# Fitting a helical minibinder to a truncated hemoglobin

The surface that this binder covers on its target, a Group 1 truncated hemoglobin, is a largely hydrophobic groove between helices, bordered by loops and charged side chains. The binder has 63 residues, arranged as two helices joined by a short loop. All structures and binding outcomes here are computed rather than measured, so they may be mistaken.

Target sequence: MRTTTRLFCVTLIALSFVSTAFAQQPTLYKRLGGYDALAAVTDDFIGRLATDPQIGRFFKGSSADSLKRIRQHVVDFLCNATGGPCFYIGRDMKTVHTGLNITEDDWNASVKHLVATLDKFKVPEREKNEVLAAISGLKGDIAGR

Starting binder sequence: SDEEDDEALRRMRRNMERFRRRMRRIAADPERDEAERRMARIMLMVVTPLAIMLMVIFERRRQ

Backbone model:
Amino acid sequence: MRTTTRLFCVTLIALSFVSTAFAQQPTLYKRLGGYDALAAVTDDFIGRLATDPQIGRFFKGSSADSLKRIRQHVVDFLCNATGGPCFYIGRDMKTVHTGLNITEDDWNASVKHLVATLDKFKVPEREKNEVLAAISGLKGDIAGR
Amino acid sequence: SDEEDDEALRRMRRNMERFRRRMRRIAADPERDEAERRMARIMLMVVTPLAIMLMVIFERRRQ
């Protein structure tokens, strides 16, 4: 079938251009499991951050409504960025008060919580190490001092 | 197909980089109030690792 598919791809590409103009392509959003999957990983990660004695200070004094707004911003961004049917505007950013700068120690602590989230969702060791390598260079971009 | 998956991953990387640049601009802008700047830093701390995690999981699942 694959060799036949390649031979037909030249001919079917011409016909498929018309069909593809009207067909839906699977989005990354759908392939990741849609809204519920994005929300599940977000809820787990934010929950770990909010209850951590160090990182939780960014959420101290926040109402349950403020936590829901942070979570909603994150899920809406991920949904939109992966091609889902969500819009992220960022309008409610002014209503969330954390009051503190993010330090290198805060970043390091948040990465440990990310590892715990990866473990909960059974991400294999190789992929976990790839995630950690990919984010290690971002510390200076995100943490103040 | 693999080509569609590659394009989806490239689009997600572009969206993430655009998001990172916007949040960094907000966080560094002295004309923005302090609450807005600090929220932008928090969004960077939360969104960036999650987006990378999702891309790694997606790559793994297609293989």
């Amino acid at each position: 079938m694959r060799t036949t598919t390649r031979l037909f791809c030249v001919t079917l590409i011409a016909l498929s251009f018309v069909s593809t103009a009207f067909a839906q392509q699977p989005t990354l959003y759908k392939r990741l499991g849609g809204y519920d999957a994005l929300a599940a990983v977000t809820d787990d990660f934010i929950g770990r951050l909010a209850t951590d004695p160090q990182i939780g200070r960014f959420f101290k004094g926040s109402s349950a409504d403020s936590l829901k707004r942070i979570r909603q911003h994150v899920v809406d961004f991920l949904c939109n960025a992966t091609g889902g049917p969500c819009f992220y505007i960022g309008r409610d950013m002014k209503t969330v008060h954390t009051g503190l700068n993010i330090t290198e120690d805060d970043w390091n602590a948040s990465v440990k919580h990310l590892v715990a989230t990866l473990d909960k969702f059974k991400v294999p060791e190789r992929e976990k190490n790839e995630v950690l390598a990919a984010i290690s260079g971002l510390k200076g971009d995100i943490a103040g001092r | 197909s693999d080509e569609e998956d590659d394009e989806a991953l490239r689009r997600m990387r572009r969206n993430m980089e655009r998001f990172r640049r916007r949040m960094r601009r907000i966080a560094a802008d002295p004309e923005r109030d302090e609450a807005e700047r600090r929220m932008a830093r928090i969004m960077l701390m939360v969104v960036t690792p999650l987006a990378i995690m999702l891309m790694v999981i997606f790559e793994r699942r297609r293989q």

The binder's second helix lies in the groove, against target Phe45, Val74, Leu78 and Trp107. Its first helix covers target Leu28, Phe77, Ala81 and Tyr88, and forms salt bridges with target Arg31 and Asp141. Every change below is in the binder, and each mutant is built on, and compared with, the best design so far.

## 1. N15K

Binder Asn15, in the first helix, rests against target Ala81 and hydrogen-bonds to its backbone. For the N15K mutant, the predicted interface is far stronger, and the change is kept. Lysine still touches target Ala81 but now hydrogen-bonds to the backbone and side chain of target Asn80. Its longer reach probably suits these polar groups.

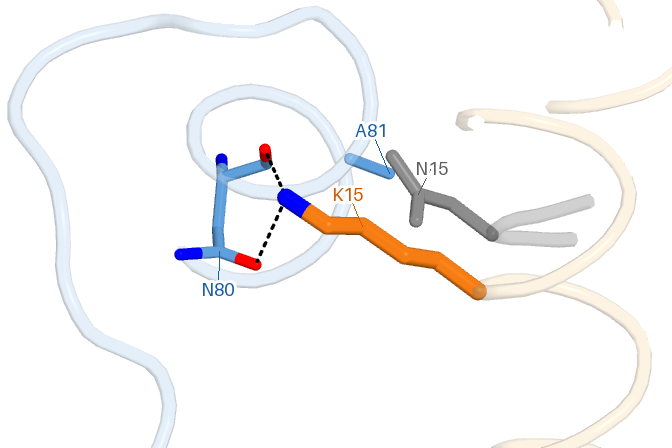
N15K beside target Asn80 and Ala81, with the old side chain gray, the new one orange and target residues blue. In every panel, a dashed line is a polar contact in that particular model; the text counts only contacts that most of the models share.

## 2. F19M/A35I

Binder Phe19 sits against target Phe77 and Tyr88, while binder Ala35 touches target Lys94. F19M/A35I: a far worse binder in the prediction. Methionine retains target Phe77 but loses Tyr88, and isoleucine stays against target Lys94. Lost aromatic packing is a plausible cause, though the two changes cannot be separated.

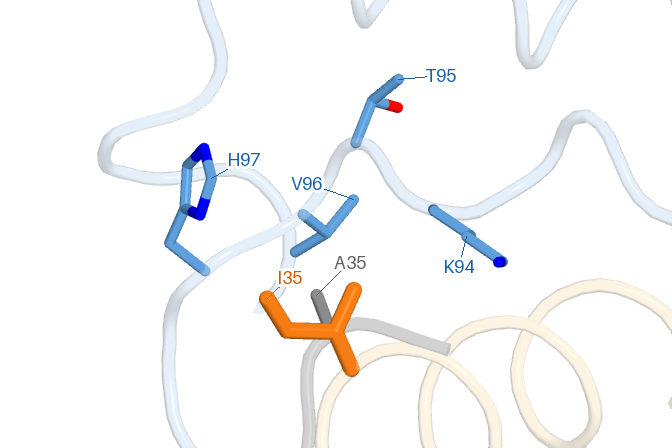
A35I beside target Lys94, Thr95, Val96 and His97.

## 3. F19V/L50G

Binder Phe19 meets target Phe77 and Tyr88, and binder Leu50 nestles among target Thr42, Phe45 and Leu78. One would expect F19V/L50G to bind far more weakly than the best design so far. The mutant cannot be placed reliably on the target. Both changes remove hydrophobic bulk, and glycine may also loosen the helix.

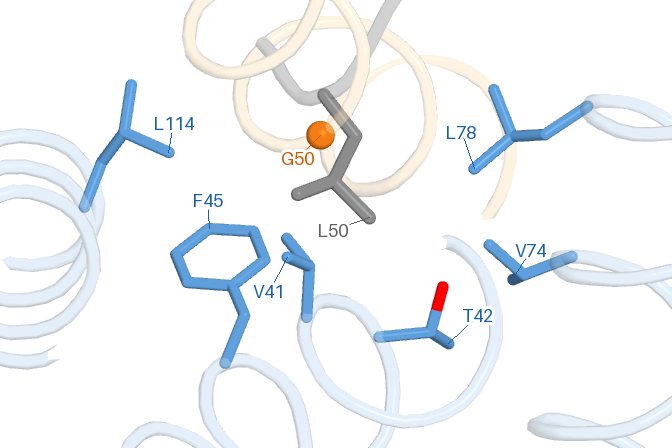
L50G laid onto the earlier design's pose, near target Thr42, Phe45 and Leu78.

## 4. F19I

Here binder Phe19, the partner of target Phe77 and Tyr88, changes alone. For F19I, predicted binding is far worse, and no trustworthy bound arrangement emerges. Hydrophobicity alone seems insufficient: branched isoleucine presumably cannot replace a flat ring against these aromatic neighbors.

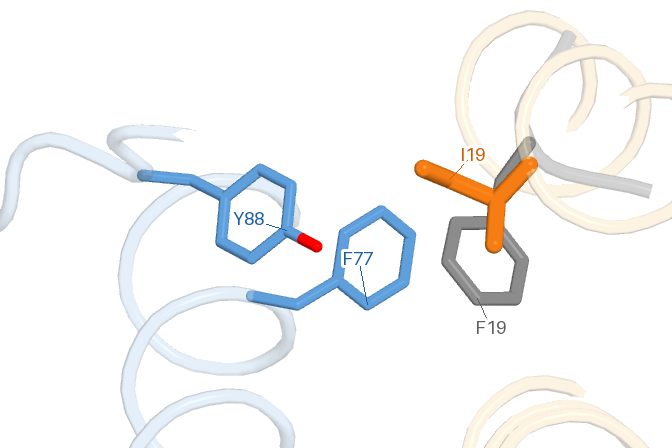
F19I with target Phe77 and Tyr88.

## 5. A35Q

Binder Ala35, near the start of the second helix, touches target Lys94. A35Q: essentially no change in predicted binding, so alanine stays. Glutamine leans on target Thr95 and hydrogen-bonds to its backbone. The new bond may only repay the cost of taking these polar groups away from water.

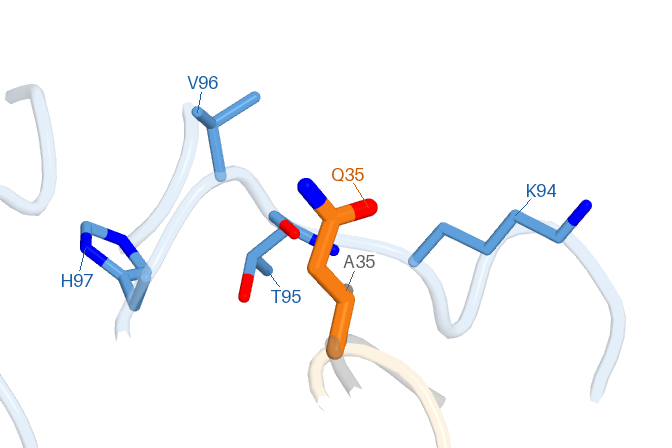
A35Q beside the target loop from Lys94 to His97.

## 6. D33Y/F58E

Asp33, in the binder's loop, grazes target Lys94, while binder Phe58 lies against target Leu28 and Arg31. One would expect D33Y/F58E to hold the target far more weakly. Tyrosine finds no lasting partner, and glutamate keeps target Leu28 while forming a salt bridge with Arg31. An exposed charge pair may be poor compensation for a buried ring, although the loop change could also contribute.

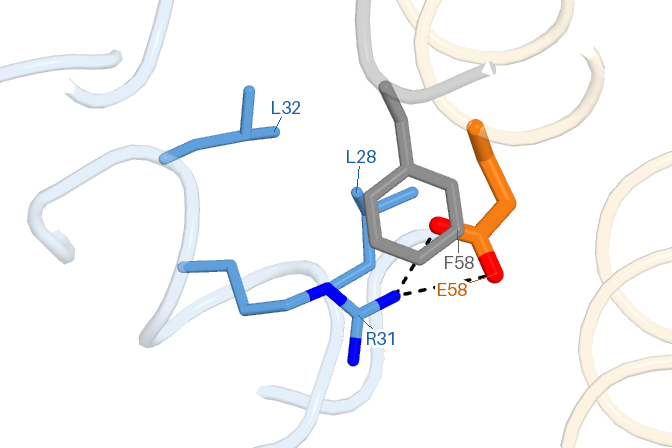
F58E with target Leu28, Arg31 and Leu32.

## 7. R38H

Binder Arg38 hydrogen-bonds to the backbones of target Phe58 and Thr98, and rests on target His97 and Thr98. For R38H, the modelled interface is far stronger, and histidine is carried forward. It preserves the bond to target Phe58 and fits against that residue and target Thr95, His97, Thr98 and Leu100. A compact ring probably fills this niche better than a long, flexible chain.

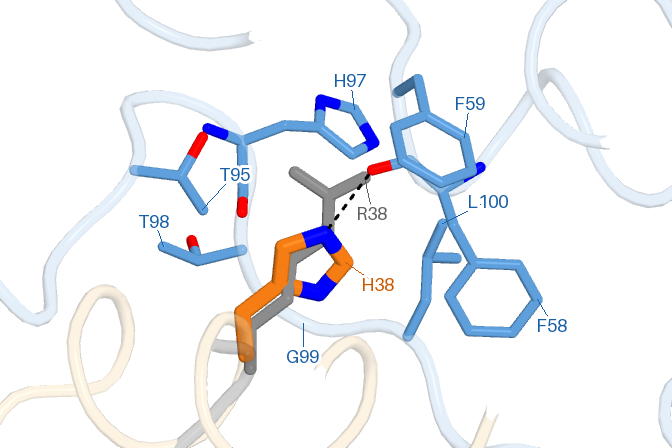
R38H among target Phe58, Thr95, His97, Thr98 and Leu100.

## 8. M12E

Binder Met12 lies among target Leu28, Ala81 and Thr82. M12E is predicted to be a far worse binder. Glutamate keeps the same neighbors and even adds a hydrogen bond to the backbone of target Thr82. The likely cost is burying a negative charge in a mostly nonpolar patch.

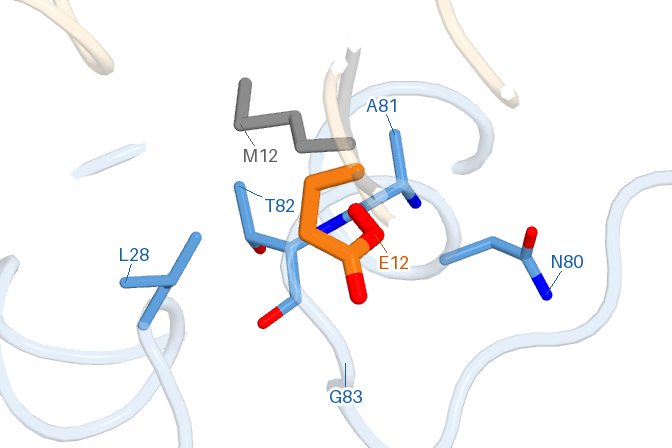
M12E with target Leu28, Ala81 and Thr82.

## 9. A35G/H38R

Binder Ala35 touches target Lys94, and binder His38 sits between target Phe58 and the Thr95 to Leu100 loop. One would expect A35G/H38R to bind more weakly. Glycine only skims that loop. Arginine bonds to the backbones of target Phe58 and Lys60 but gives up target His97 and Leu100. Reversing the favorable R38H probably contributes, while glycine's share is unresolved.

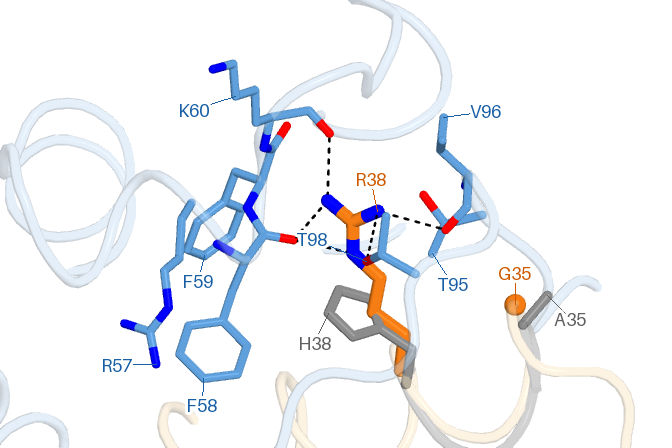
H38R and A35G near target Phe58, Lys60, Thr95 and Thr98.

## 10. R32Y/H38R

Arg32, in the binder's loop, has no persistent target partner, whereas binder His38 fills the niche beside target Phe58. For R32Y/H38R, computed binding is far worse. Tyrosine also finds no partner, arginine merely brushes target Phe58 and Leu100, and binder Asp33 loses its salt bridge to target Lys94. Removing histidine likely hurts, and tyrosine may additionally disturb the binder's loop.

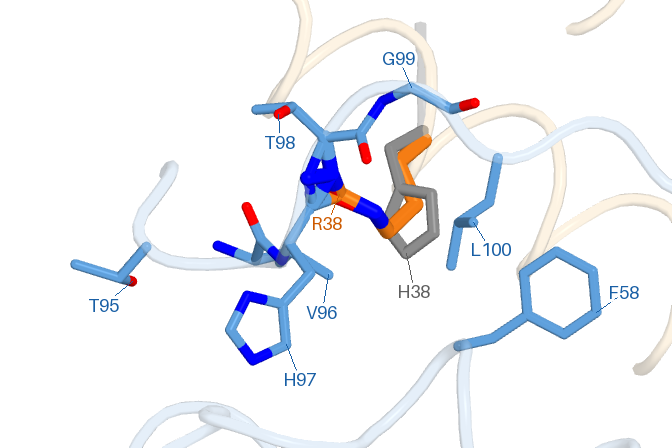
H38R with target Phe58 and the loop from Thr95 to Leu100.

## 11. F19R/M45L

Binder Phe19 contacts target Phe77 and Tyr88, and binder Met45 reaches target Ile55, Phe58 and Ser110. F19R/M45L: a far worse binder, as modelled. Arginine keeps both aromatic neighbors and hydrogen-bonds to target Tyr88, while leucine settles against target Phe58, Ile102 and Trp107. A charge in the aromatic patch may be costly, but the effect of leucine is not isolated.

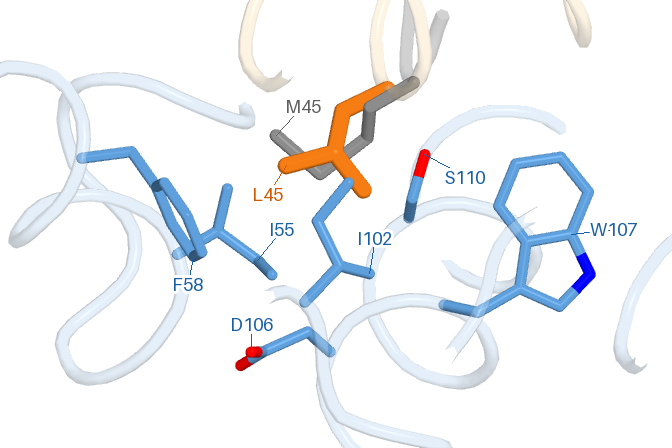
M45L among target Ile55, Phe58, Ile102, Trp107 and Ser110.

## 12. M12L/L50W

Binder Met12 covers target Leu28, Ala81 and Thr82, and binder Leu50 points toward target Thr42, Phe45 and Leu78. One would expect far weaker binding from M12L/L50W. Its position on the target is too uncertain to read contacts from. Tryptophan may be too large for the floor of the groove, though M12L could share the blame.

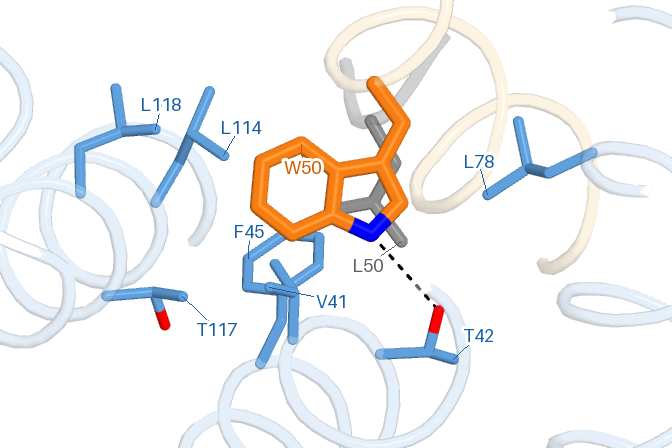
L50W with target Thr42, Phe45, Leu78 and Leu114.

## 13. A35G/R60A

Binder Ala35 touches target Lys94. Binder Arg60 lies against target Glu127, Glu130 and the similarly charged Arg126. For A35G/R60A, the predicted interface is stronger, and both changes are kept. Glycine makes a backbone-to-backbone hydrogen bond with target Thr95, and alanine retains target Glu127. Closer approach to the loop, relief of charge repulsion, or both could explain the gain.

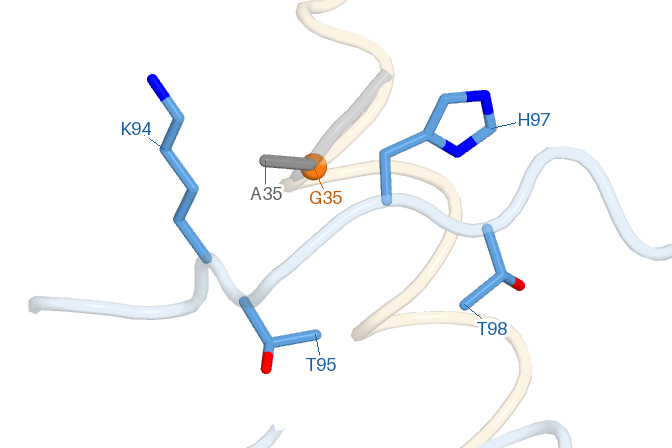
A35G beside target Lys94, Thr95, His97 and Thr98.

## 14. H38R/M45F

Binder His38 contacts target Phe58, Thr95, His97 and Thr98, while binder Met45 now meets target Ile55, Phe59, Ile102 and Ser110. H38R/M45F: a worse binder by prediction. Phenylalanine picks up neighbors including target Trp107 and Ile142, but arginine no longer presses against target Phe58 or Thr95, and binder Gly35 loses its backbone bond. Losses at the loop may outweigh any benefit from the larger ring.

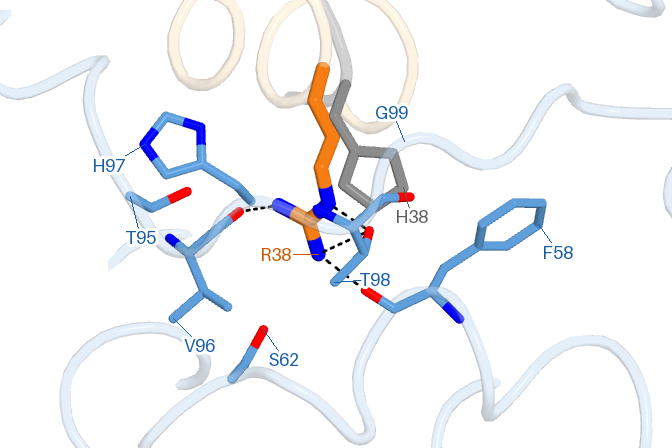
H38R near target Phe58, Thr95, His97 and Thr98.

## 15. L44V/V56T

Binder Leu44 touches target Ile142, and binder Val56 meets target Glu127, Glu130 and Val131. One would expect L44V/V56T to bind about as tightly as the best design so far, which is retained. The new valine still reaches target Ile142, and threonine keeps target Glu130 and Val131. These modest changes apparently preserve enough of the packing.

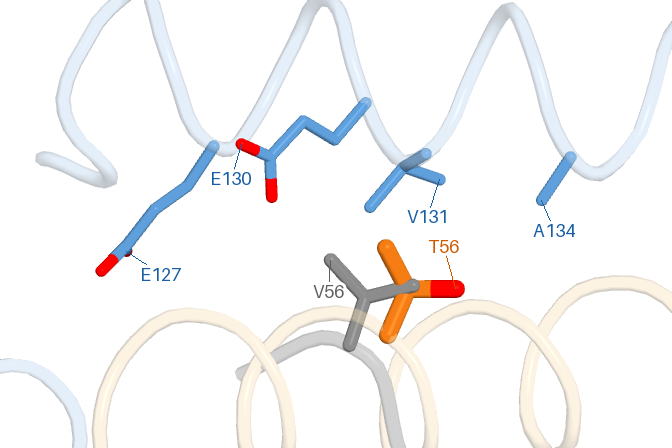
V56T with target Glu127, Glu130, Val131 and Ala134.

## 16. K15A

Binder Lys15 hydrogen-bonds to target Asn80 and rests on Ala81. For K15A, the computed interface is weaker. Alanine keeps only the contact with target Ala81, which supports the idea that lysine helps by reaching target Asn80.

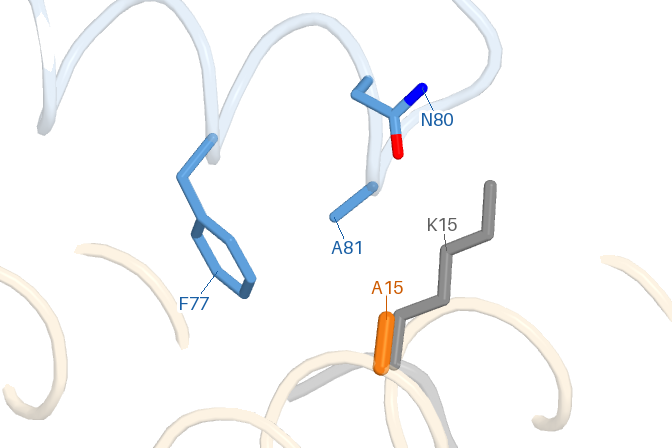
K15A beside target Phe77, Asn80 and Ala81.

## 17. A8I/R62L

Binder Ala8 sits against target Leu28, and binder Arg62 only grazes target Arg31. A8I/R62L is modelled as a far worse binder. Both new side chains keep those same contacts, which leaves the large drop poorly explained. Binder Glu4 and Asp5 lose target Gln25, so the first helix may have shifted.

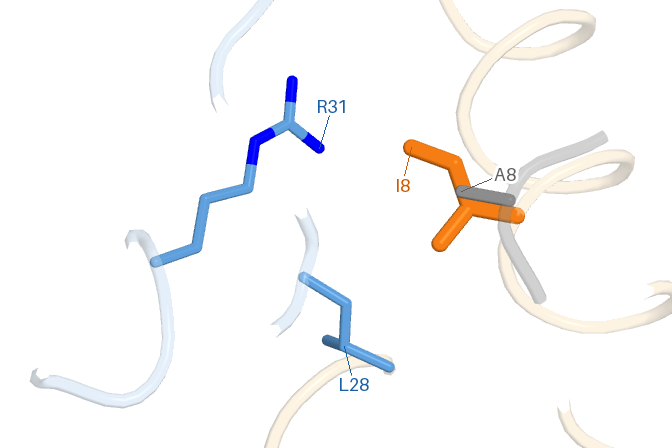
A8I with target Leu28 and Arg31.

## 18. R41M/F58R

Binder Arg41 hydrogen-bonds to target Asn101 and touches Ile102, while binder Phe58 covers target Leu28 and Arg31. One would expect R41M/F58R to bind far more weakly. Methionine lies against target Leu100 and Ile102 without the hydrogen bond, and the new arginine brings its positive charge close to target Arg31. Repulsion, the missing ring and the lost bond could each contribute.

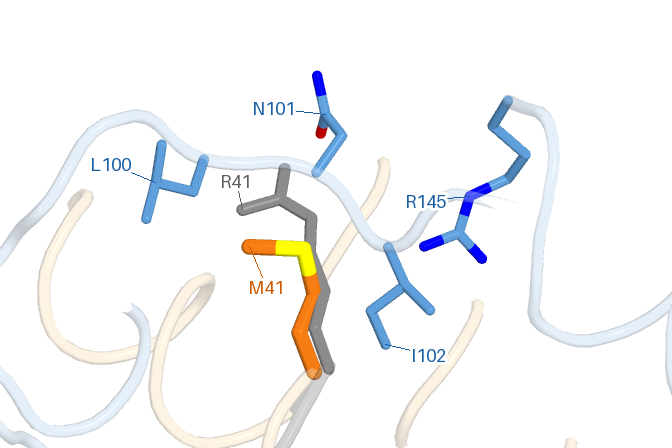
R41M with target Leu100, Asn101, Ile102 and Arg145.

## The final design

The best design overall is mutant 13, which carries N15K/A35G/R38H/R60A and is predicted to bind far better than the starting binder.

Final binder sequence: SDEEDDEALRRMRRKMERFRRRMRRIAADPERDEGERHMARIMLMVVTPLAIMLMVIFEARRQ

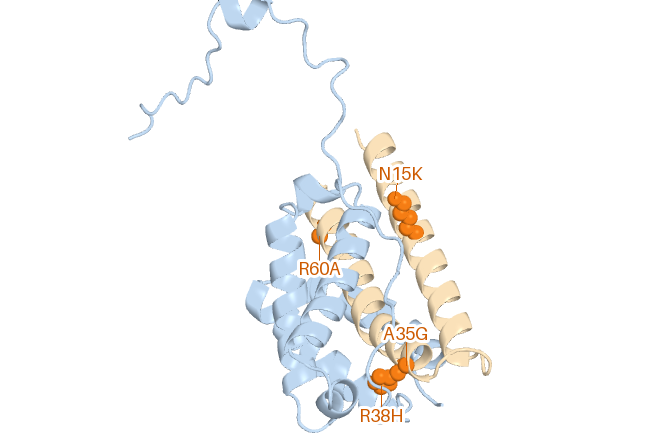
The final complex, with the target pale blue, the binder pale orange and the side chains that differ from the start as orange spheres.

## What this target wants from a binder

The predictions favor a hydrophobic helix face in the groove, formed here by binder residues including Met43, Val46, Val47, Leu50, Met53 and Leu54. Of these, only Leu50 is varied. A medium-sized side chain looks safest there, although glycine and tryptophan are each tested alongside another change.

The clearest preferences come from single changes. They favor an aromatic ring at binder position 19 against target Phe77 and Tyr88, nonpolar methionine over glutamate at binder position 12, a long hydrogen-bond donor at binder position 15 to reach target Asn80, and compact histidine at binder position 38 beside target Phe58. Paired changes suggest, less firmly, keeping binder Phe58 and combining glycine at binder position 35 with alanine at 60. Binder positions 44 and 56 appear to tolerate modest changes.

The predictions argue against putting charges into nonpolar patches, placing positive side chains beside target Arg31 or Arg126, and emptying or overfilling the groove. They also give little reason to trade good nonpolar packing for an extra hydrogen bond or salt bridge.